Biochemist: How does a binder cover exposed valine, isoleucine and phenylalanine side chains while also accommodating the charged residues and strand backbone around them? That is the problem at this site on the copper chaperone PCu(A)C from Deinococcus peraridilitoris. The binder is a nanobody, numbered sequentially along its chain.

Target: MAAALAAVSPQASAQVRTPTMSPLQLQPTANGVMLVTTMTPRGAADTLQRAFVARHATNMLLCDPRCKPVNELPLGNPTAFGPSTSHRVIVGGKFQPGQKLHFIMQFASGVSVVEAVVTPNAP

Starting nanobody: QVQLVESGGGLVQAGGSLRLSCAASGFTYSIYVMHWYRQAPGKEREWVAAIILPYGYTHYADSVKGRFTISRDNAKNTVYLQMNSLKPEDTAVYYCNVIEFRDPYTRNDYWGQGTQVTVSS

A model of the two together, with the target as the first chain:
């Protein structure tokens, strides 16, 4: 009974399937916070299908130039999120500066949990 | 170091069921995401399901919603994929994946070696 020398090389070459993101910031809005980041899909494109923080309402908006609520956001490579962009995610509720939130994000490619920090001031 | 071992694959008739297991060891994290992905010959690896631990939130790709259930063993670091109403298009190698707590852009993730599922007509 010879042990196969076949390494588990496929797992060594496998990479995270979900988009990469610049460090997430949460910019305060009148009734919540807005996600600020840049998402880079692993392939040419992806789709953000859900984004939420536990116990808070979340709205995804696509703006061109008017914003409308959408059930999902198409992601190009790369895609910027935040004020003055076409892609917006707003989380309703009361938040304190420096508060850390865990975003749960469902993409067509998989699910990510990312920590974001509420900022009081922009530099 | 985190180790992931899949099991439970096999040959099953269309309409049948299988339960896959992903046994995990070496974890010290408080929050992580466990995924199932699959890859059919000649196709890209595609996401199937995920569970966020310890919260227990579950997420599914549209193609499997209502047929597949991801769950965990409360006593162990083991995640299951119950696959019901199997179709020939579910034939693939199924991979378990774990992303470390809250940092997907640092690429600290782990993959199992995969388990083959074959659904015959």
């Amino acid at each position: 009974m010879a042990a196969a020398l076949a390494a588990v090389s496929p797992q060594a070459s496998a990479q995270v399937r979900t988009p990469t993101m610049s460090p997430l910031q949460l910019q305060p809005t009148a009734n919540g916070v807005m996600l600020v980041t840049t998402m880079t899909p692993r392939g040419a494109a992806d789709t953000l299908q859900r984004a939420f923080v536990a116990r808070h309402a979340t709205n995804m908006l696509l703006c061109d130039p008017r914003c409308k609520p959408v059930n999902e956001l198409p992601l190009g490579n790369p895609t910027a999120f935040g004020p003055s962009t076409s892609h917006r995610v707003i989380v309703g509720g009361k938040f304190q500066p420096g508060q850390k939130l865990h975003f749960i994000m469902q993409f067509a490619s998989g699910v990510s949990v990312v920590e974001a920090v509420v900022t009081p001031n922009a530099p | 170091q985190v180790q992931l071992v899949e099991s439970g694959g096999g040959l099953v008739q269309a309409g049948g069921s299988l339960r896959l297991s992903c046994a995990a060891s070496g974890f010290t994290y408080s929050i992580y995401v466990m995924h199932w992905y699959r890859q059919a010959p000649g196709k890209e690896r595609e996401w199937v399901a995920a569970i966020i631990l310890p919260y227990g939130y579950t997420h599914y790709a549209d193609s499997v919603k209502g047929r597949f259930t991801i769950s965990r063993d409360n006593a162990k670091n083991t995640v299951y994929l119950q696959m019901n109403s199997l179709k020939p298009e579910d034939t693939a190698v199924y991979y378990c994946n774990v992303i470390e707590f809250r940092d997907p852009y640092t690429r600290n993730d782990y993959w199992g070696q995969g388990t083959q599922v074959t659904v015959s007509s």

Structural biologist: All the structures here are models, and every effect on binding is a computed estimate that awaits experiment. Initially, the nanobody's CDR1, CDR2 and framework cover the target's Ile104, Val111 and Val113, while CDR3 reaches His102, Val114, Met21 and Pro23.

Biochemist: What does R102E+P104Q do in CDR3?

Structural biologist: It ranks far lower than the starting design. The binder's Arg102 has no stable contact, while Pro104 rests on the target's Val114. The variant cannot be placed reliably, so I cannot separate the charge reversal from the loss of proline.

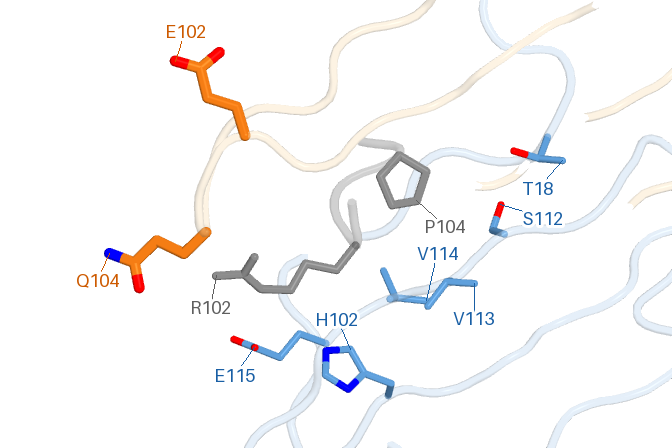
R102E+P104Q overlaid on the earlier pose near target His102, Val114 and Glu115, with old side chains gray, new ones orange and target residues blue. Throughout, dashed lines are the polar contacts of just the one model drawn; the description keeps to bonds found in a majority of the models.

Biochemist: And Y55T+R102S?

Structural biologist: That underperforms in silico. Tyr55 in CDR2 only grazes the target's His102, and the new design has no dependable pose. Both designs remove the binder's Arg102, which might matter indirectly, but neither isolates it.

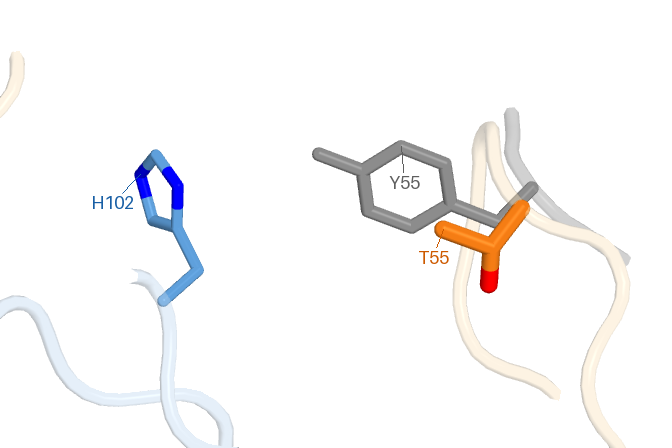
Y55T overlaid on the earlier pose beside target His102.

Biochemist: What about F101Y, adding a hydroxyl in CDR3?

Structural biologist: Predicted affinity is essentially unchanged, so the starting design remains the incumbent. Phe101 lies against the target's His102, whereas Tyr101 contacts Val113 and hydrogen-bonds to its backbone. The binder's His59 also gains target Ile104, while its Ile31 loses His102. The gains and losses may cancel.

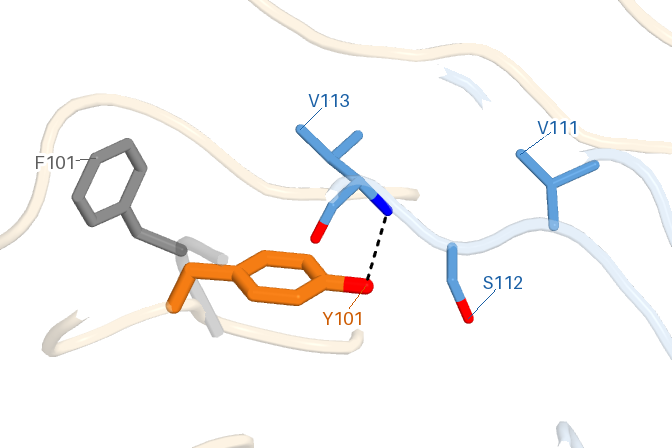
F101Y near target Val111, Ser112 and Val113, with the old binder overlaid on the new pose.

Biochemist: How does I52T+F101Y+P104G+Y105S fare?

Structural biologist: It outperforms the start in silico, and all four mutations carry forward. In CDR2, Ile52 covers the target's Ile104, Val111 and Val113, while the smaller Thr52 keeps only Ile104. Tyr101 again bonds to the Val113 backbone. Gly104 gives up Val114 and just brushes His102 and Glu115, and Ser105 abandons the tyrosine's contacts with Met21 and Pro23. Elsewhere, the binder's Ile99 picks up Val16 and its Val33 loses Val113.

Trimming these side chains may let CDR3 settle more comfortably. Since F101Y alone is neutral, the gain seems to need at least one of the others, but I cannot say which.

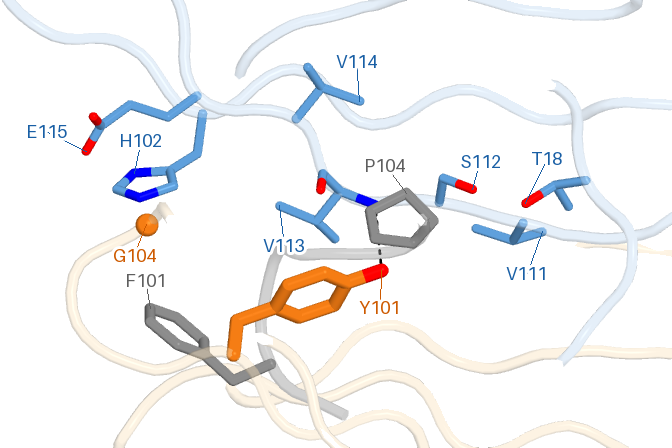
F101Y and P104G near target His102, Val113, Val114 and Glu115.

Biochemist: From that incumbent, what happens with T52S+R107S?

Structural biologist: Predicted affinity falls sharply. Thr52 contacts the target's Ile104, and Arg107 in CDR3 sits near the like-charged target Arg42. Removing that repulsion sounds helpful, but serine also removes the arginine's long chain and the threonine's methyl. With no credible pose, either loss could be responsible.

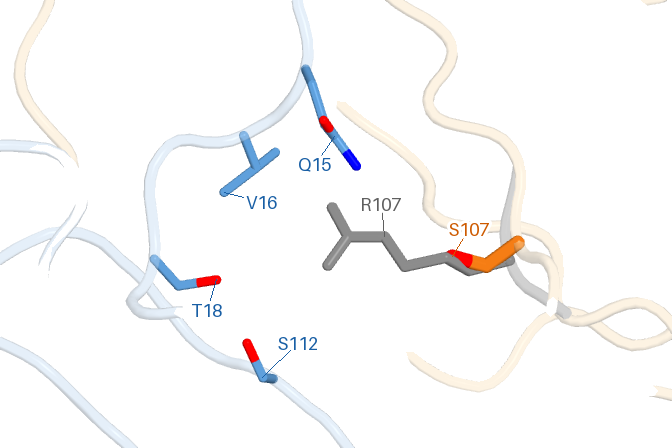
R107S overlaid on the earlier pose near target Val16, Thr18 and Ser112.

Biochemist: And G104E by itself?

Structural biologist: It is predicted to impair binding severely. The binder's Gly104 lies at the edge of target His102 and Glu115, and the variant finds no convincing placement. A carboxylate could repel Glu115. A long polar side chain may also fit poorly, consistent with the earlier glutamine design, though that carries a second mutation.

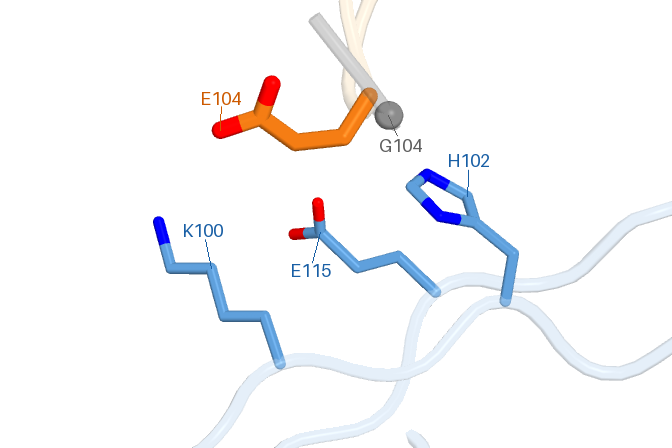
G104E overlaid on the earlier pose near target Lys100, His102 and Glu115.

Biochemist: What does Y57E do in CDR2?

Structural biologist: The design ranks far below the incumbent. Tyr57 lies against the target's Phe52 and Ile104, and with glutamate the pose becomes uncertain. I infer that a short, charged side chain is a poor substitute for a broad ring over those hydrophobic residues.

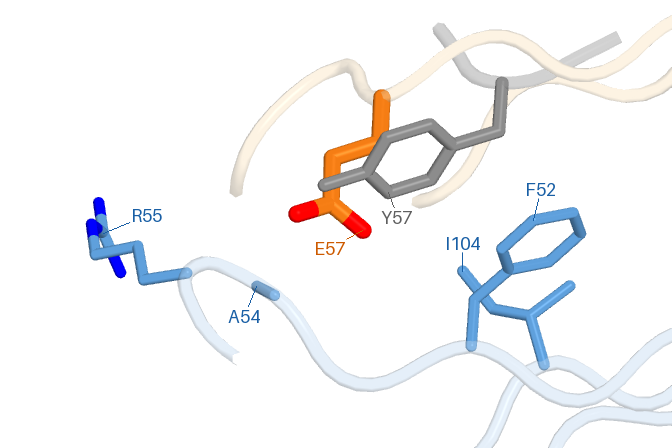
Y57E near target Phe52, Ala54, Arg55 and Ile104.

Biochemist: How about Y57F+I99Q+D103G+R107A?

Structural biologist: It underperforms heavily in silico. Besides the Tyr57 contacts, the incumbent has Ile99 on target Val16, Asp103 grazing Glu115 and Arg107 near Arg42. No trustworthy pose emerges for the variant. Phenylalanine keeps the ring, but with three simultaneous CDR3 mutations we cannot tell whether the tyrosine hydroxyl matters.

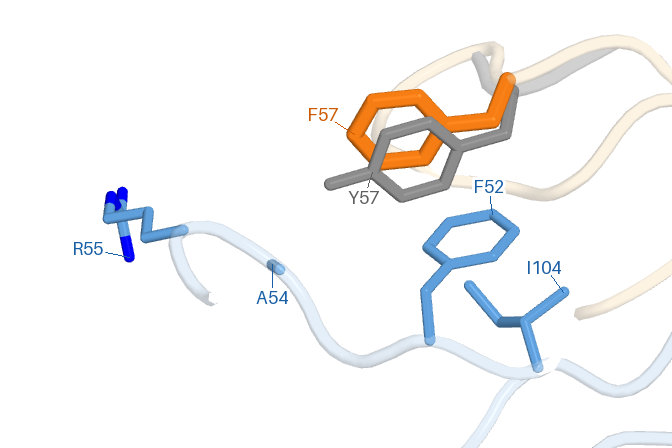
Y57F overlaid on the earlier pose near target Phe52, Ala54 and Ile104.

Biochemist: And Y57M+R107Q?

Structural biologist: Predicted affinity falls. Met57 keeps the target's Phe52 but loses Ile104, and the binder's His59 loses its own contact with Phe52. Gln107 removes the positive charge near Arg42 and only skims Val113. Thinner hydrophobic coverage may explain the result, although losing the arginine could contribute.

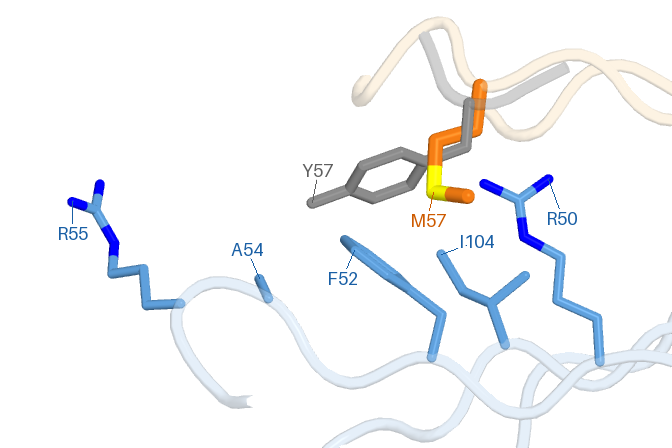
Y57M near target Arg50, Phe52 and Ile104.

Biochemist: What about T58R, also in CDR2?

Structural biologist: It ranks higher and becomes the incumbent. Both threonine and arginine make only marginal contact with the target's Arg50. This mutation alone earns the gain, but the contacts do not explain it.

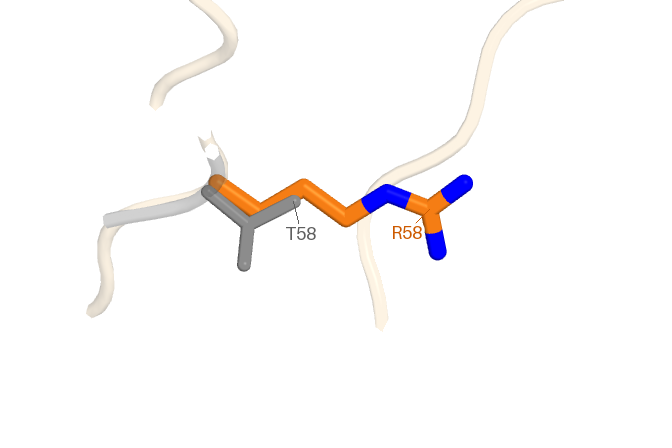
T58R, with no target residue close enough to be drawn.

Biochemist: With Arg58 in place, how does I31L+Y57I do?

Structural biologist: It is predicted to impair binding. Ile31 in CDR1 now touches both His102 and Val113 of the target, whereas leucine keeps only Val113. Ile57 loses the tyrosine's contact with Phe52 and scarcely reaches Ile104. Both replacements are hydrophobic, which suggests that shape and reach matter too, though their effects are not separated.

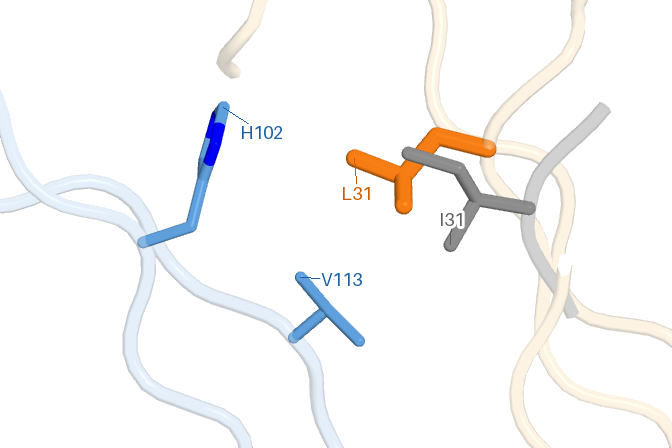
I31L beside target His102 and Val113.

Biochemist: And Y101W+R107S?

Structural biologist: Predicted affinity drops steeply. In the incumbent, Tyr101 contacts target Val113 and bonds to its backbone, while Arg107 rests on Val16. Tryptophan is bulkier and lacks the hydroxyl, and serine is much shorter than arginine. Either might disturb CDR3, but the pose is too uncertain to tell.

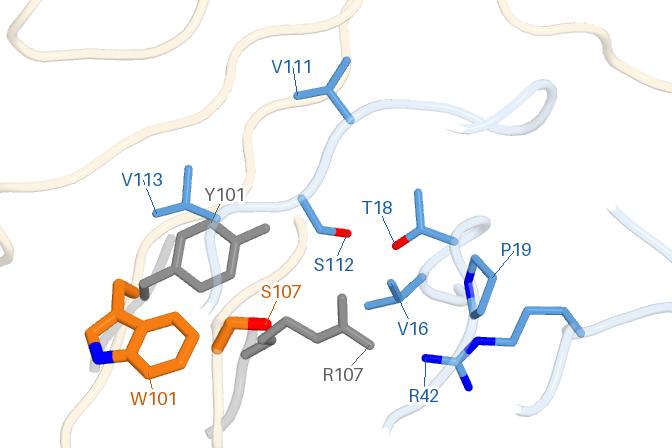
Y101W+R107S overlaid on the earlier pose near target Val16, Arg42, Ser112 and Val113.

Biochemist: What comes of T52R+I99G?

Structural biologist: It ranks much lower, and the model cannot settle on a pose. Thr52 now lightly touches the target's Ile104, Val111 and Val113, while Ile99 brushes Val16 and Val111. Arginine could force bulk and charge into that hydrophobic patch, and glycine could loosen the base of CDR3.

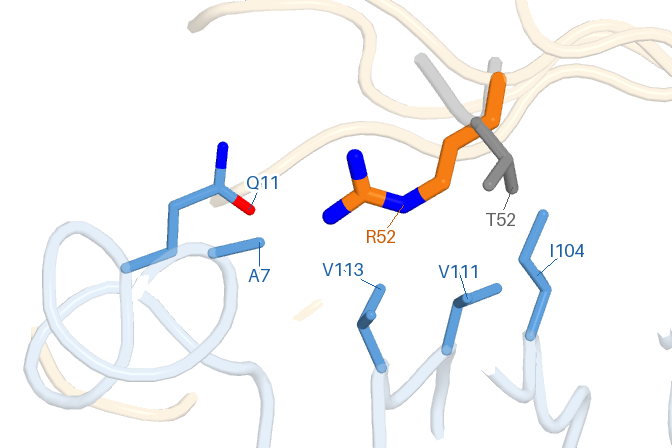
T52R near target Ile104, Val111 and Val113.

Biochemist: And T52S+Y55F+Y57I+Y101K?

Structural biologist: That underperforms by a wide margin in silico. The incumbent's Thr52 skims the hydrophobic patch, Tyr55 contacts target Ile104, Tyr57 covers Phe52 and Ile104, and Tyr101 bonds to the Val113 backbone. The variant has no reliable pose. It alters several neighboring contacts and removes two rings, so no single mutation can be blamed.

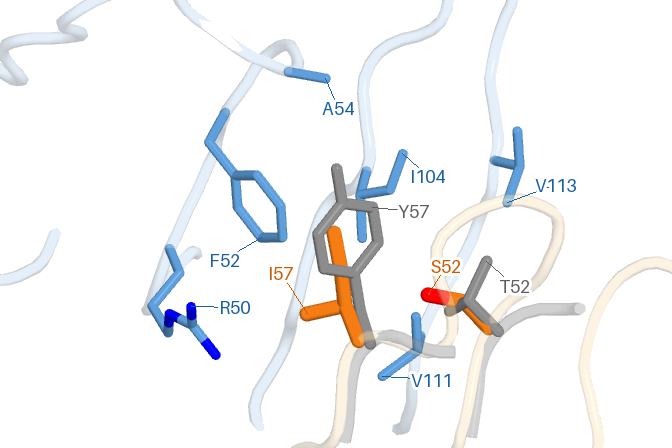
T52S and Y57I overlaid on the earlier pose near target Phe52, Ile104, Val111 and Val113.

Biochemist: What does I99Q+D109V do in CDR3?

Structural biologist: It is predicted to improve binding, and both mutations are kept. Gln99 retains the isoleucine's light touch on target Val111 but loses Val16. Asp109 rests against Val16, whereas Val109 just grazes it and Gln11. Removing a charge beside a hydrophobic residue may help, but these faint contacts explain little, and neither mutation is isolated. I99Q also appears in a design that ranks far lower, so its context matters to any judgment.

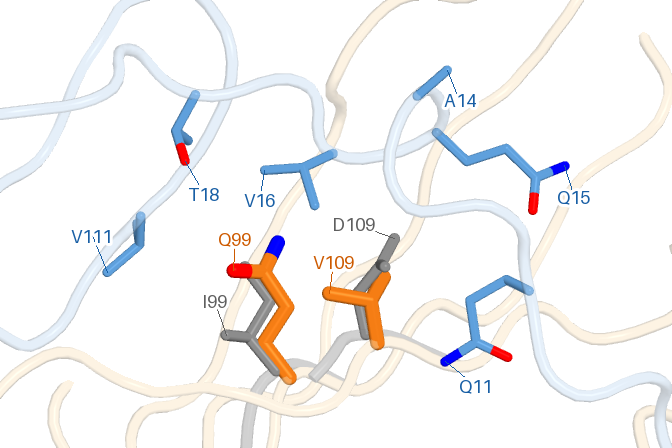
I99Q+D109V near target Gln11, Val16 and Val111.

Biochemist: Which design is best overall?

Structural biologist: That one, carrying I52T+T58R+I99Q+F101Y+P104G+Y105S+D109V. It ranks far above the start, and its interface is modeled with confidence.

Final nanobody: QVQLVESGGGLVQAGGSLRLSCAASGFTYSIYVMHWYRQAPGKEREWVAAITLPYGYRHYADSVKGRFTISRDNAKNTVYLQMNSLKPEDTAVYYCNVQEYRDGSTRNVYWGQGTQVTVSS

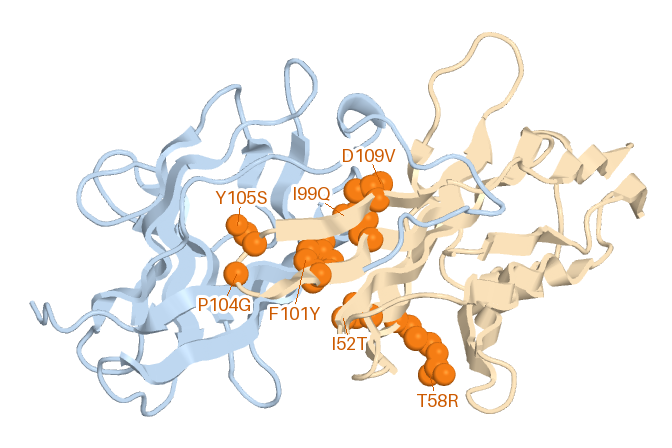
The final complex, with the target pale blue, the binder pale orange and side chains that differ from the start as orange spheres.

Biochemist: So what does this target want from a binder?

Structural biologist: The predictions favor hydrophobic coverage combined with hydrogen bonds to exposed backbone. The binder's Val33, Trp47 and Ala50 cover target Val111, Ile31 spans His102 and Val113, and Tyr55 meets Ile104. Tyr57 covers Phe52, Ala54 and Ile104, where a broad aromatic side chain seems best. His35, Tyr37, Tyr101 and Trp111 bond to the backbone of target Val111, Ser109, Val113 and Gln15, respectively, and His59 bonds to Gln106. Most of these residues are never varied, so their case rests on modeled contacts.

The favored combination also has threonine at binder position 52, small residues at 104 and 105, glutamine at 99 and valine at 109. Arginine at 58 helps for unclear reasons. Arg107 looks worth keeping despite nearby target Arg42: it bonds to Ser112 in the final model, and every design replacing it ranks lower, though always alongside other mutations. The clearest things to avoid, on these predictions, are glutamate at binder position 57, against the hydrophobic patch, and glutamate at 104, beside the target's Glu115.